# Side-chain replacements in a minibinder against a putative Halomonas antitoxin

The target is a putative toxin-antitoxin system antitoxin component (TIGR02293 family) from Halomonas.

Target sequence: MTPQQKQPHPDKNGPSHPEGKISNADADKIWESAIELFGGNEALARDWMNTEAMALDWRKPIDVMVDDPTAVMDLITRVAYGVYT

Starting binder sequence: DKEELIKKIIEKFLRKLERKAKSPEQIRIIRKFIAMYKGPIMKAAQKAKNEDLFEIIGDLLVVYIMRYFKKNKDKLPDDIKDFFKRVIRNQQ

Co-folded model of the target and the binder:
Amino acid sequence: MTPQQKQPHPDKNGPSHPEGKISNADADKIWESAIELFGGNEALARDWMNTEAMALDWRKPIDVMVDDPTAVMDLITRVAYGVYT
Amino acid sequence: DKEELIKKIIEKFLRKLERKAKSPEQIRIIRKFIAMYKGPIMKAAQKAKNEDLFEIIGDLLVVYIMRYFKKNKDKLPDDIKDFFKRVIRNQQ
Repeated sequence: MTPQQKQPHPDKNGPSHPEGKISNADADKIWESAIELFGGNEALARDWMNTEAMALDWRKPIDVMVDDPTAVMDLITRVAYGVYT
Repeated sequence: DKEELIKKIIEKFLRKLERKAKSPEQIRIIRKFIAMYKGPIMKAAQKAKNEDLFEIIGDLLVVYIMRYFKKNKDKLPDDIKDFFKRVIRNQQ
């Protein structure tokens, strides 16, 4: 009787983004840049990707990259400047 | 001016980290850490817009803490390792 909600469909919210997919190129670039930020340490880069960031409204980079990969790359670029210069 | 603003923000983060500390050793390491990175933070923060300073300095500190922890993990007492893990995860 009460129809049970189907899982949300990404396109139901009006003009839609892709179904939350990030391109392989965008994902690869973000991961490569995050790993480089930590000197090649993949485990530490993974930890950082799972750490809430102020610039992302306290969201995790791993979550934000799905919908806004540019915001994640911008953050990495800014903090990398403070690390390498 | 901007340099004064950056210094005030760094001091605010220092006080925040000190409030999370549970021992004199944790206080000492935080002060040493901030003194070590104050110069690099000042340099990087000069490149950012004023409205972004709080966020960029905070996010820089997380990255510096994570790198410091990785570099010194084998030499740090368990108390200090536990403290850095708390700080990195943004929890108390």

Every structure and outcome here is a computed prediction, not a laboratory measurement.

## I27L

Binder I27, in helix 2, has no consistent contact with the target. With leucine there, predicted affinity is essentially unchanged, and the starting binder remains the parent sequence. L27 does not engage the target either, so this exchange of similar hydrocarbons probably goes unfelt at the interface.

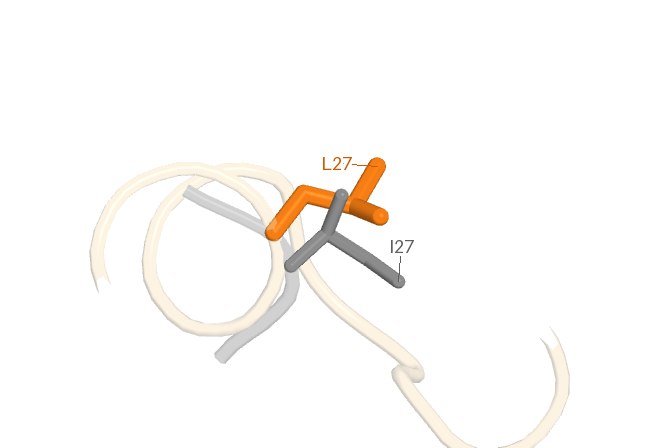
I27L, with no target residue near enough to draw; close-ups show old side chains in gray, new ones in orange and target residues in blue. Dashes in these pictures mark polar contacts in a single prediction; only those that persist from model to model count as bonds in the text.

## P40N, N50D and D52E

Binder P40, in helix 2, grazes target G82. In helix 3, N50 makes no lasting contact and D52 only brushes target R78. Predicted affinity is higher, and this design becomes the parent sequence.

N40 hydrogen-bonds to the backbone of target G82, which proline cannot do, and the longer E52 forms a salt bridge with target R78. D50 stays out of contact, and binder K70 loses target N41. Either new polar interaction could explain the gain, but neither is tested alone.

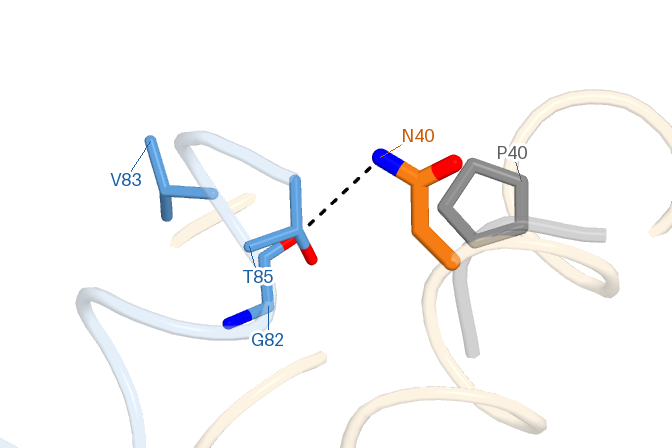
P40N with target G82, V83 and T85.

## A44D and K70L

Binder A44, in helix 2, lightly touches target Y81 and G82, while K70, in helix 3, rests on target L44. Predicted affinity is much lower, and both replacements are dropped.

D44 packs against target G82 and hydrogen-bonds to its backbone, and L70 meets target N41 and L44. However, the binder shifts: N40 and Y64 lose interactions with target G82, and M66 leaves target L44. Crowding an acid into the G82 site may be costly, though L70 could also contribute.

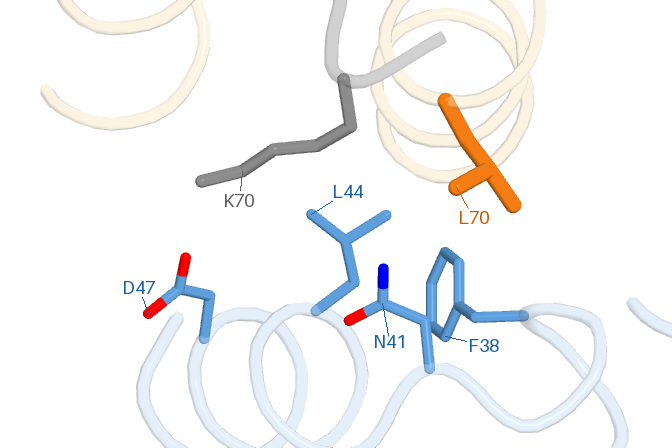
K70L with target F38, N41, L44 and D47.

## L60I

Binder L60, in helix 3, lies against target V79 and G82. Isoleucine gives lower predicted affinity, so leucine stays. I60 keeps V79 but loses G82, and binder N40's hydrogen bond to G82 also disappears. The two side chains are the same size, which suggests that shape matters here: isoleucine branches closer to the backbone.

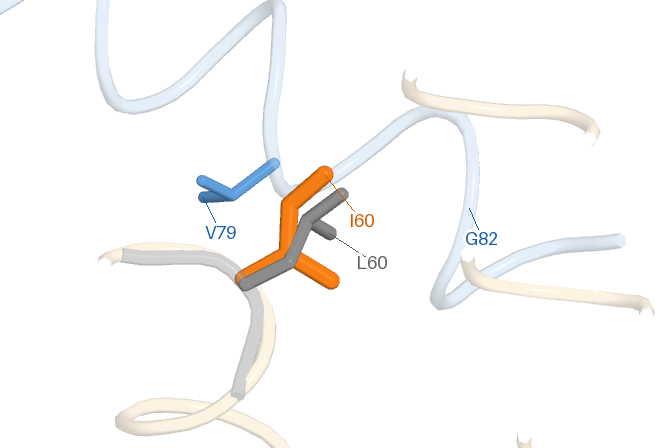
L60I with target V79 and G82.

## K43F and L60H

Binder K43, in helix 2, skims target Y81, and L60 covers target V79 and G82. This pair leaves predicted affinity far lower and is discarded.

F43 finds no stable contact. H60 retains target V79 and hydrogen-bonds to the backbone of R78 and Y81, but neither it nor binder Y64 packs against G82. Binder Q91 also loses target W58, while K70 regains target N41. A polar ring may be a poor substitute for leucine despite its hydrogen bonds, although F43's share is unknown.

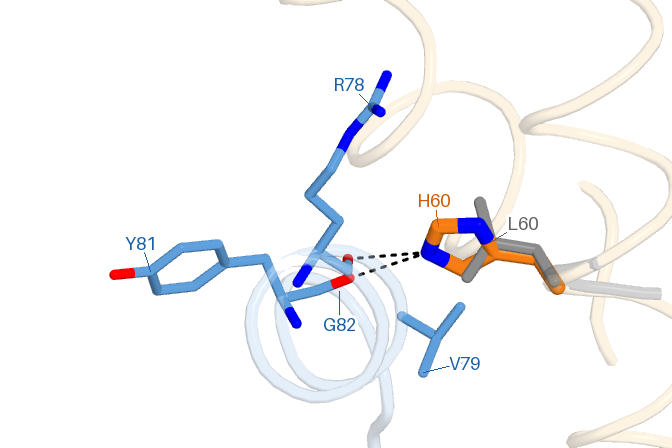
L60H with target R78, V79, Y81 and G82.

## K43Y, M66F and Q91N

Binder K43 is marginally in contact with target Y81. M66, in helix 3, nestles among target F38, L44, D47 and W48, and Q91, in the C-terminal tail, lies on target W58. Predicted affinity holds about level, and the parent sequence is retained.

Y43 packs against target Y81 and T85, F66 trades target L44 for T51, and N91 keeps W58. Binder N40 and A44 gain packing on target G82 and Y81 respectively, while Y64 loses target V83. These sites seem to tolerate the replacements, though gains and losses could be cancelling.

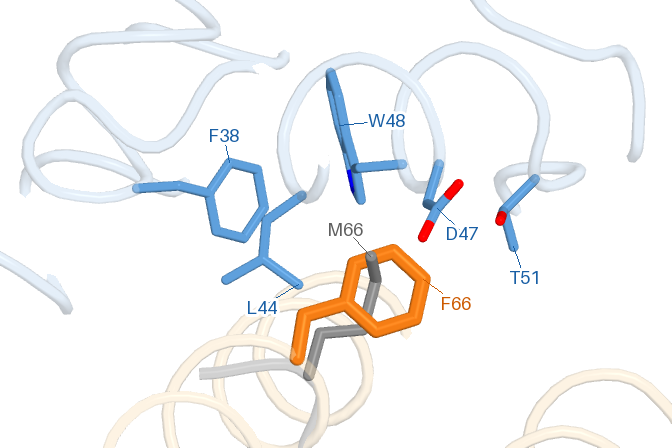
M66F with target F38, L44, D47, W48 and T51.

## L60F, Y64F and M66L

All three binder positions are in helix 3. L60 touches target V79 and G82; Y64 packs against G82 and V83 and hydrogen-bonds to the G82 backbone; M66 meets F38, L44, D47 and W48. The design is much lower in predicted affinity and is set aside.

F60 keeps only target V79, F64 only V83, and L66 only F38 and W48. Binder K70 picks up target N41 and a hydrogen bond to the F38 backbone. Removing the tyrosine hydroxyl and shortening the methionine are both plausible costs, but their effects cannot be separated from that of L60F.

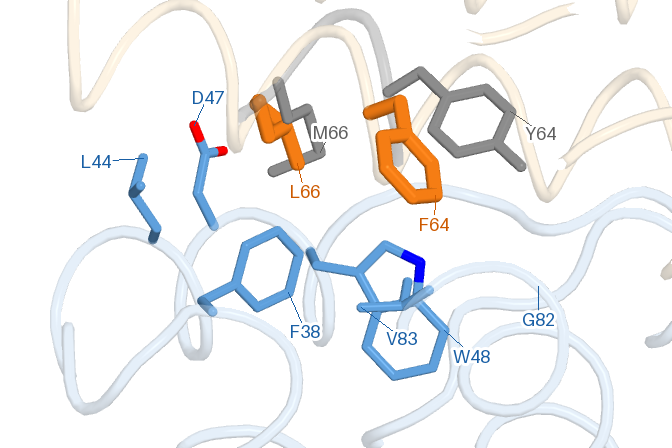
M66L and Y64F with target F38, L44, D47, W48, G82 and V83.

## K16E

Binder K16, in helix 1, has no persistent target contact. Reversing its charge results in lower predicted affinity, and lysine is kept. E16 makes no contact either, but target M54 loses binder F13 and gains binder I88. The effect may be indirect, through the placement of helix 1; the contacts do not settle it.

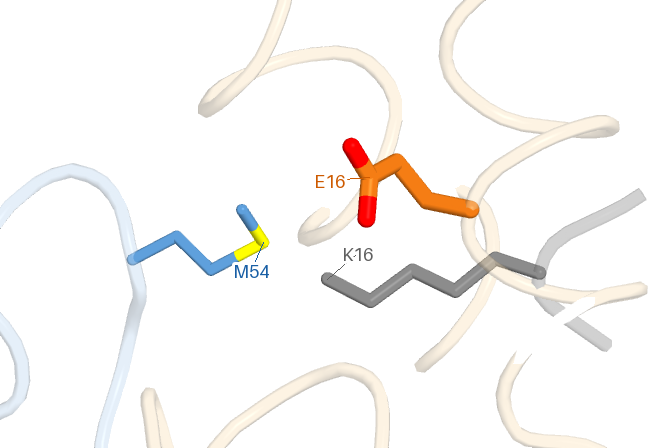
K16E with target M54.

## E55Q and I88N

Binder E55, in helix 3, packs against target M54 and A55, close to the like charge of target D57. I88, in helix 4, grazes target T51. Predicted affinity is lower, so neither replacement is carried forward.

Q55 keeps the packing without the charge repulsion, and N88 meets target W58. These contacts do not account for the decline. One possibility is that isoleucine's hydrophobic bulk supports the binder's own fold.

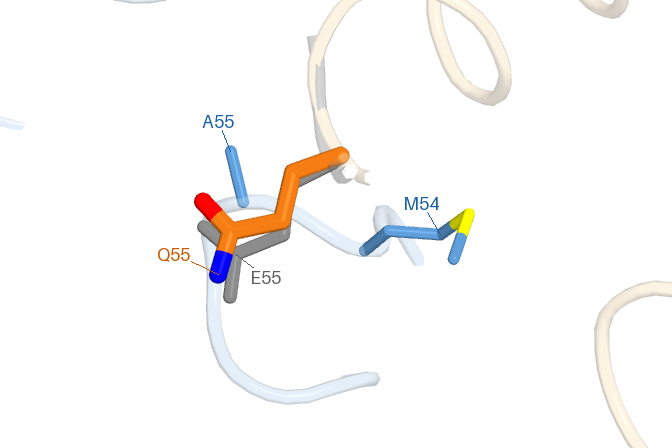
E55Q with target M54 and A55.

## V63F

Binder V63, in helix 3, is surrounded by target L37, F38, W48 and V79. With phenylalanine, predicted affinity is far lower, and valine stays. The complex can no longer be modelled with confidence, so no new contacts can be assigned. The likeliest explanation is a hydrophobic pocket too small for an aromatic ring.

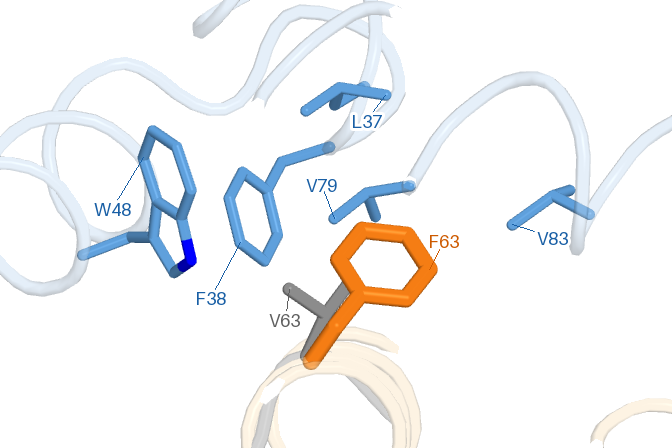
V63F with target L37, F38, W48, V79 and V83.

## D59I

Binder D59, in helix 3, packs against target A53, M54 and L75 and hydrogen-bonds to the backbone of target M54 and A55. Much lower predicted affinity follows, and the replacement is rejected. The binder's placement becomes uncertain. Isoleucine cannot accept hydrogen bonds from the backbone NH groups of this target loop, so an anchor is probably lost.

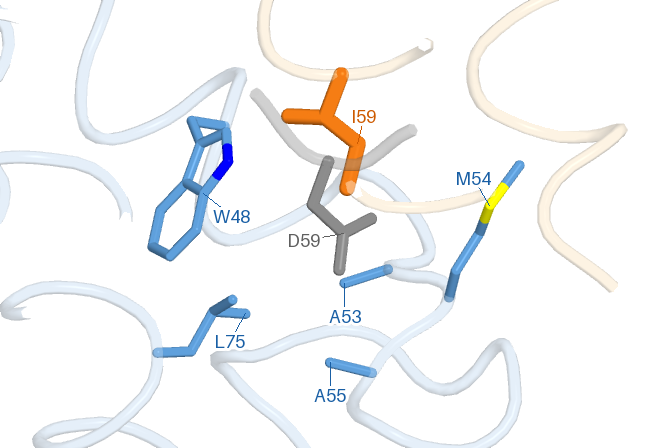
D59I laid onto the parent sequence's pose, with target W48, A53, M54, A55 and L75.

## A44V and R67F

Binder A44 sits at the edge of target Y81 and G82. R67, in helix 3, lies across target F38 and V83 and hydrogen-bonds to the L37 backbone. Predicted affinity barely moves, and the parent sequence stands.

F67 preserves the packing but lacks the hydrogen bond. V44 and binder K43 now pack against target Y81, while binder D59 loses target L75. Added hydrophobic contact may offset the losses.

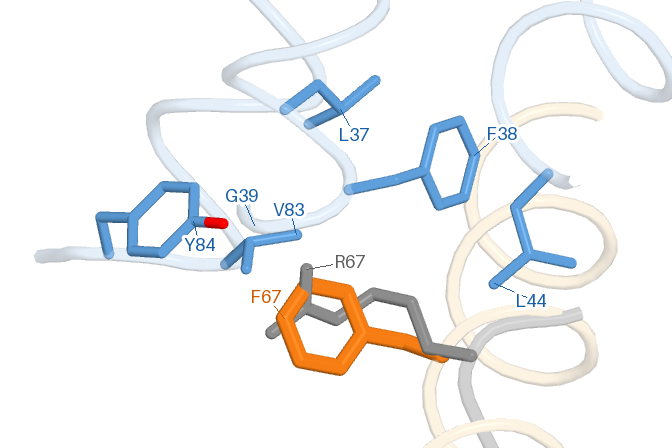
R67F with target L37, F38, G39, L44, V83 and Y84.

## I88E

Binder I88 has only a glancing contact with target T51. For the glutamate design, predicted affinity is lower, and isoleucine is retained. E88 does not engage the target, and binder Q91 loses target W58. Together with the design containing I88N, this suggests that a hydrophobic residue here helps position the binder's C-terminal end.

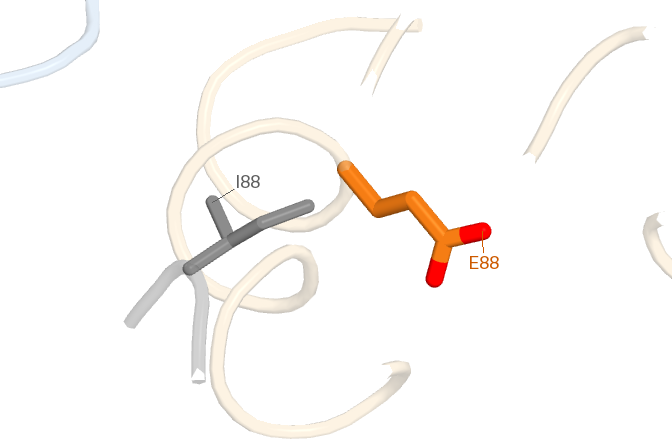
I88E, with the old binder laid onto the new pose and no target residue near enough to draw.

## K16T, K43V and L60W

Binder K16 has no regular contact, K43 brushes target Y81, and L60 packs against target V79 and G82. Predicted affinity ends up far lower, and all three are dropped.

T16 and V43 make no consistent contacts, though binder A44 gains target Y81. W60 keeps both of leucine's partners and adds a hydrogen bond to the V79 backbone. The contacts offer no clear cause, but tryptophan's bulk is a reasonable suspect.

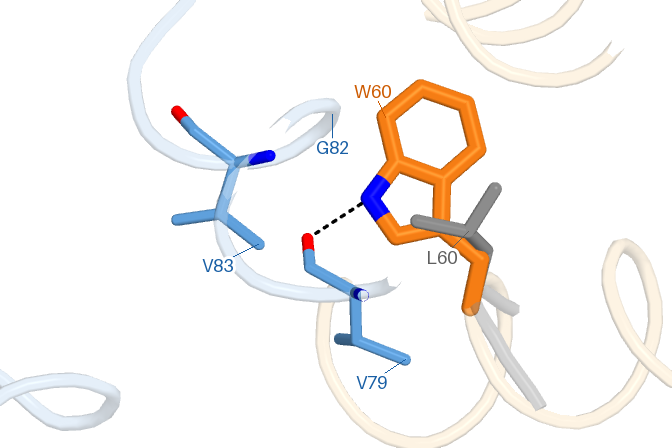
L60W with target V79, G82 and V83.

## L60F

Here the only replacement is at binder L60, over target V79 and G82. Predicted affinity is much lower, and leucine remains.

F60 trades target G82 for R78, and binder F13 loses target M54. Binder K70 again gains target N41 and the F38 backbone hydrogen bond. The ring probably disturbs how helix 3 seats, and it could alone account for the decline seen when it accompanies Y64F and M66L.

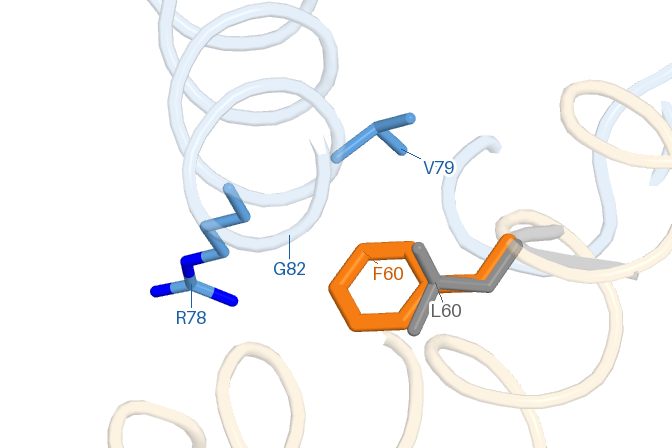
L60F with target R78, V79 and G82.

## N40Y and D59S

Binder N40 hydrogen-bonds to the backbone of target G82. D59 does the same with target M54 and A55, while packing against A53, M54 and L75. This design has far lower predicted affinity and is not kept.

No reliable arrangement of the complex emerges. Serine is probably too short to reproduce aspartate's hydrogen bonds, in line with D59I, but tyrosine at position 40 could also be disruptive.

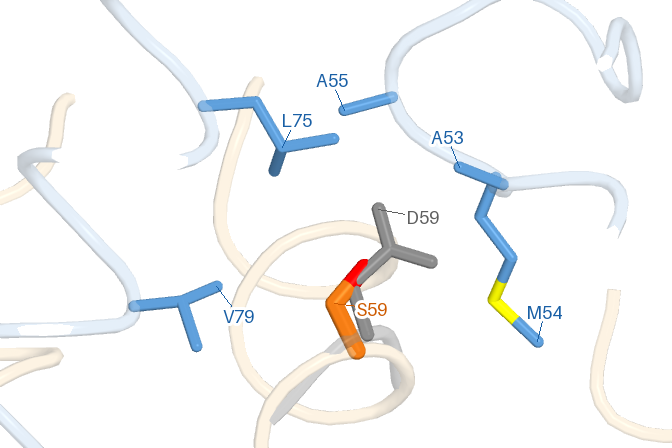
D59S laid onto the parent sequence's pose, with target A53, M54, A55, L75 and V79.

## Q91M

Binder Q91, in the tail, rests on target W58. Methionine brings higher predicted affinity, and this design becomes the parent sequence. M91 only skims W58, so the contacts do not explain the gain. A less polar side chain may simply suit this end of the binder.

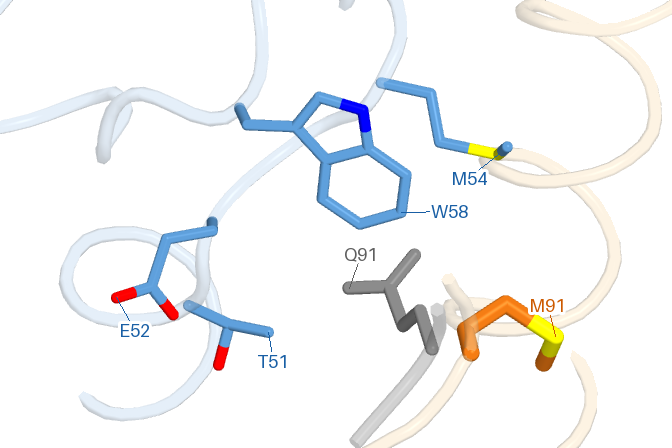
Q91M with target T51, E52, M54 and W58.

## E55A and M91P

Binder E55 packs against target M54 and A55, and M91 lightly touches target W58. Predicted affinity is about the same, so the parent sequence is unchanged. Alanine keeps both of glutamate's packing partners, and P91 lies against target W58. The long acidic side chain at position 55 appears dispensable.

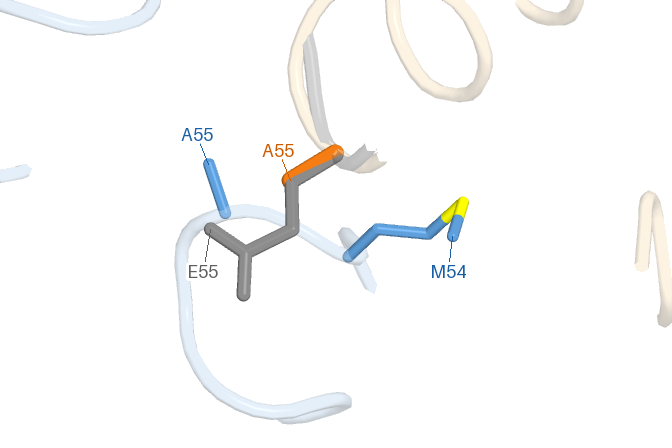
E55A with target M54 and A55.

## E55A and K70E

Binder E55 contacts target M54 and A55, and K70 contacts target L44. Predicted affinity is higher, and both replacements enter the parent sequence.

Both new residues keep the same partners, so the contacts leave the gain unexplained. The pair moves a negative charge from near target D57 to the other end of the interface and removes a positive one. The earlier level result with E55A points toward K70E, but M91P accompanies it there, so neither replacement can take sole credit.

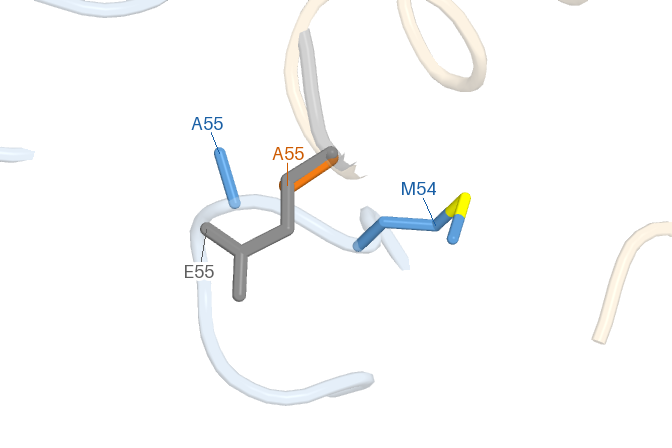
E55A with target M54 and A55.

## What this target wants from a binder

The best design combines P40N, N50D, D52E, E55A, K70E and Q91M. Its predicted affinity is much higher than the starting binder's, and its interface is modelled with confidence.

Final binder sequence: DKEELIKKIIEKFLRKLERKAKSPEQIRIIRKFIAMYKGNIMKAAQKAKDEELFAIIGDLLVVYIMRYFEKNKDKLPDDIKDFFKRVIRNMQ

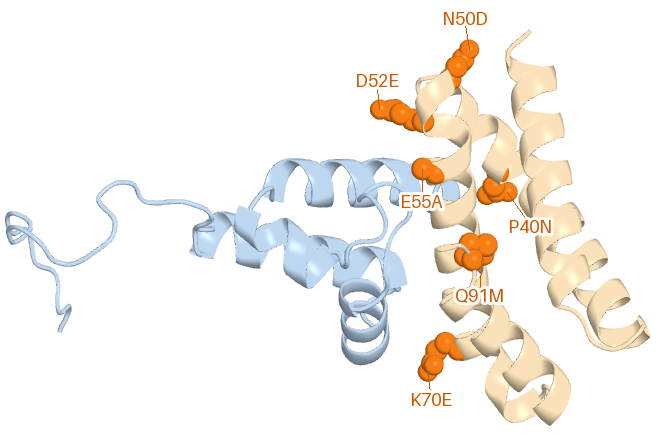
The whole final complex, with the target in pale blue, the binder in pale orange and side chains that differ from the start as orange spheres.

The predictions favor a closely fitted helix 3. Binder position 59 wants aspartate to hydrogen-bond to the backbone of target M54 and A55. Position 60 wants leucine over target V79 and G82, and position 63 a small hydrophobic residue such as valine among target L37, F38, W48 and V79. Binder Y64, M66 and R67 extend this surface, though designs with phenylalanine at 66 or 67 hold level.

Around that core, the favored design has binder N40 hydrogen-bonding to the target G82 backbone and E52 pairing with target R78. It also carries alanine at 55, glutamate at 70 and methionine at 91, of which only the last is tested alone.

The predictions argue against rings at binder positions 60 and 63, isoleucine at 60, losing D59, and combining A44D with K70L. They also disfavor glutamate at 16 or 88, although neither position has much target contact. Extra hydrogen bonds do not rescue designs that alter the core's fit.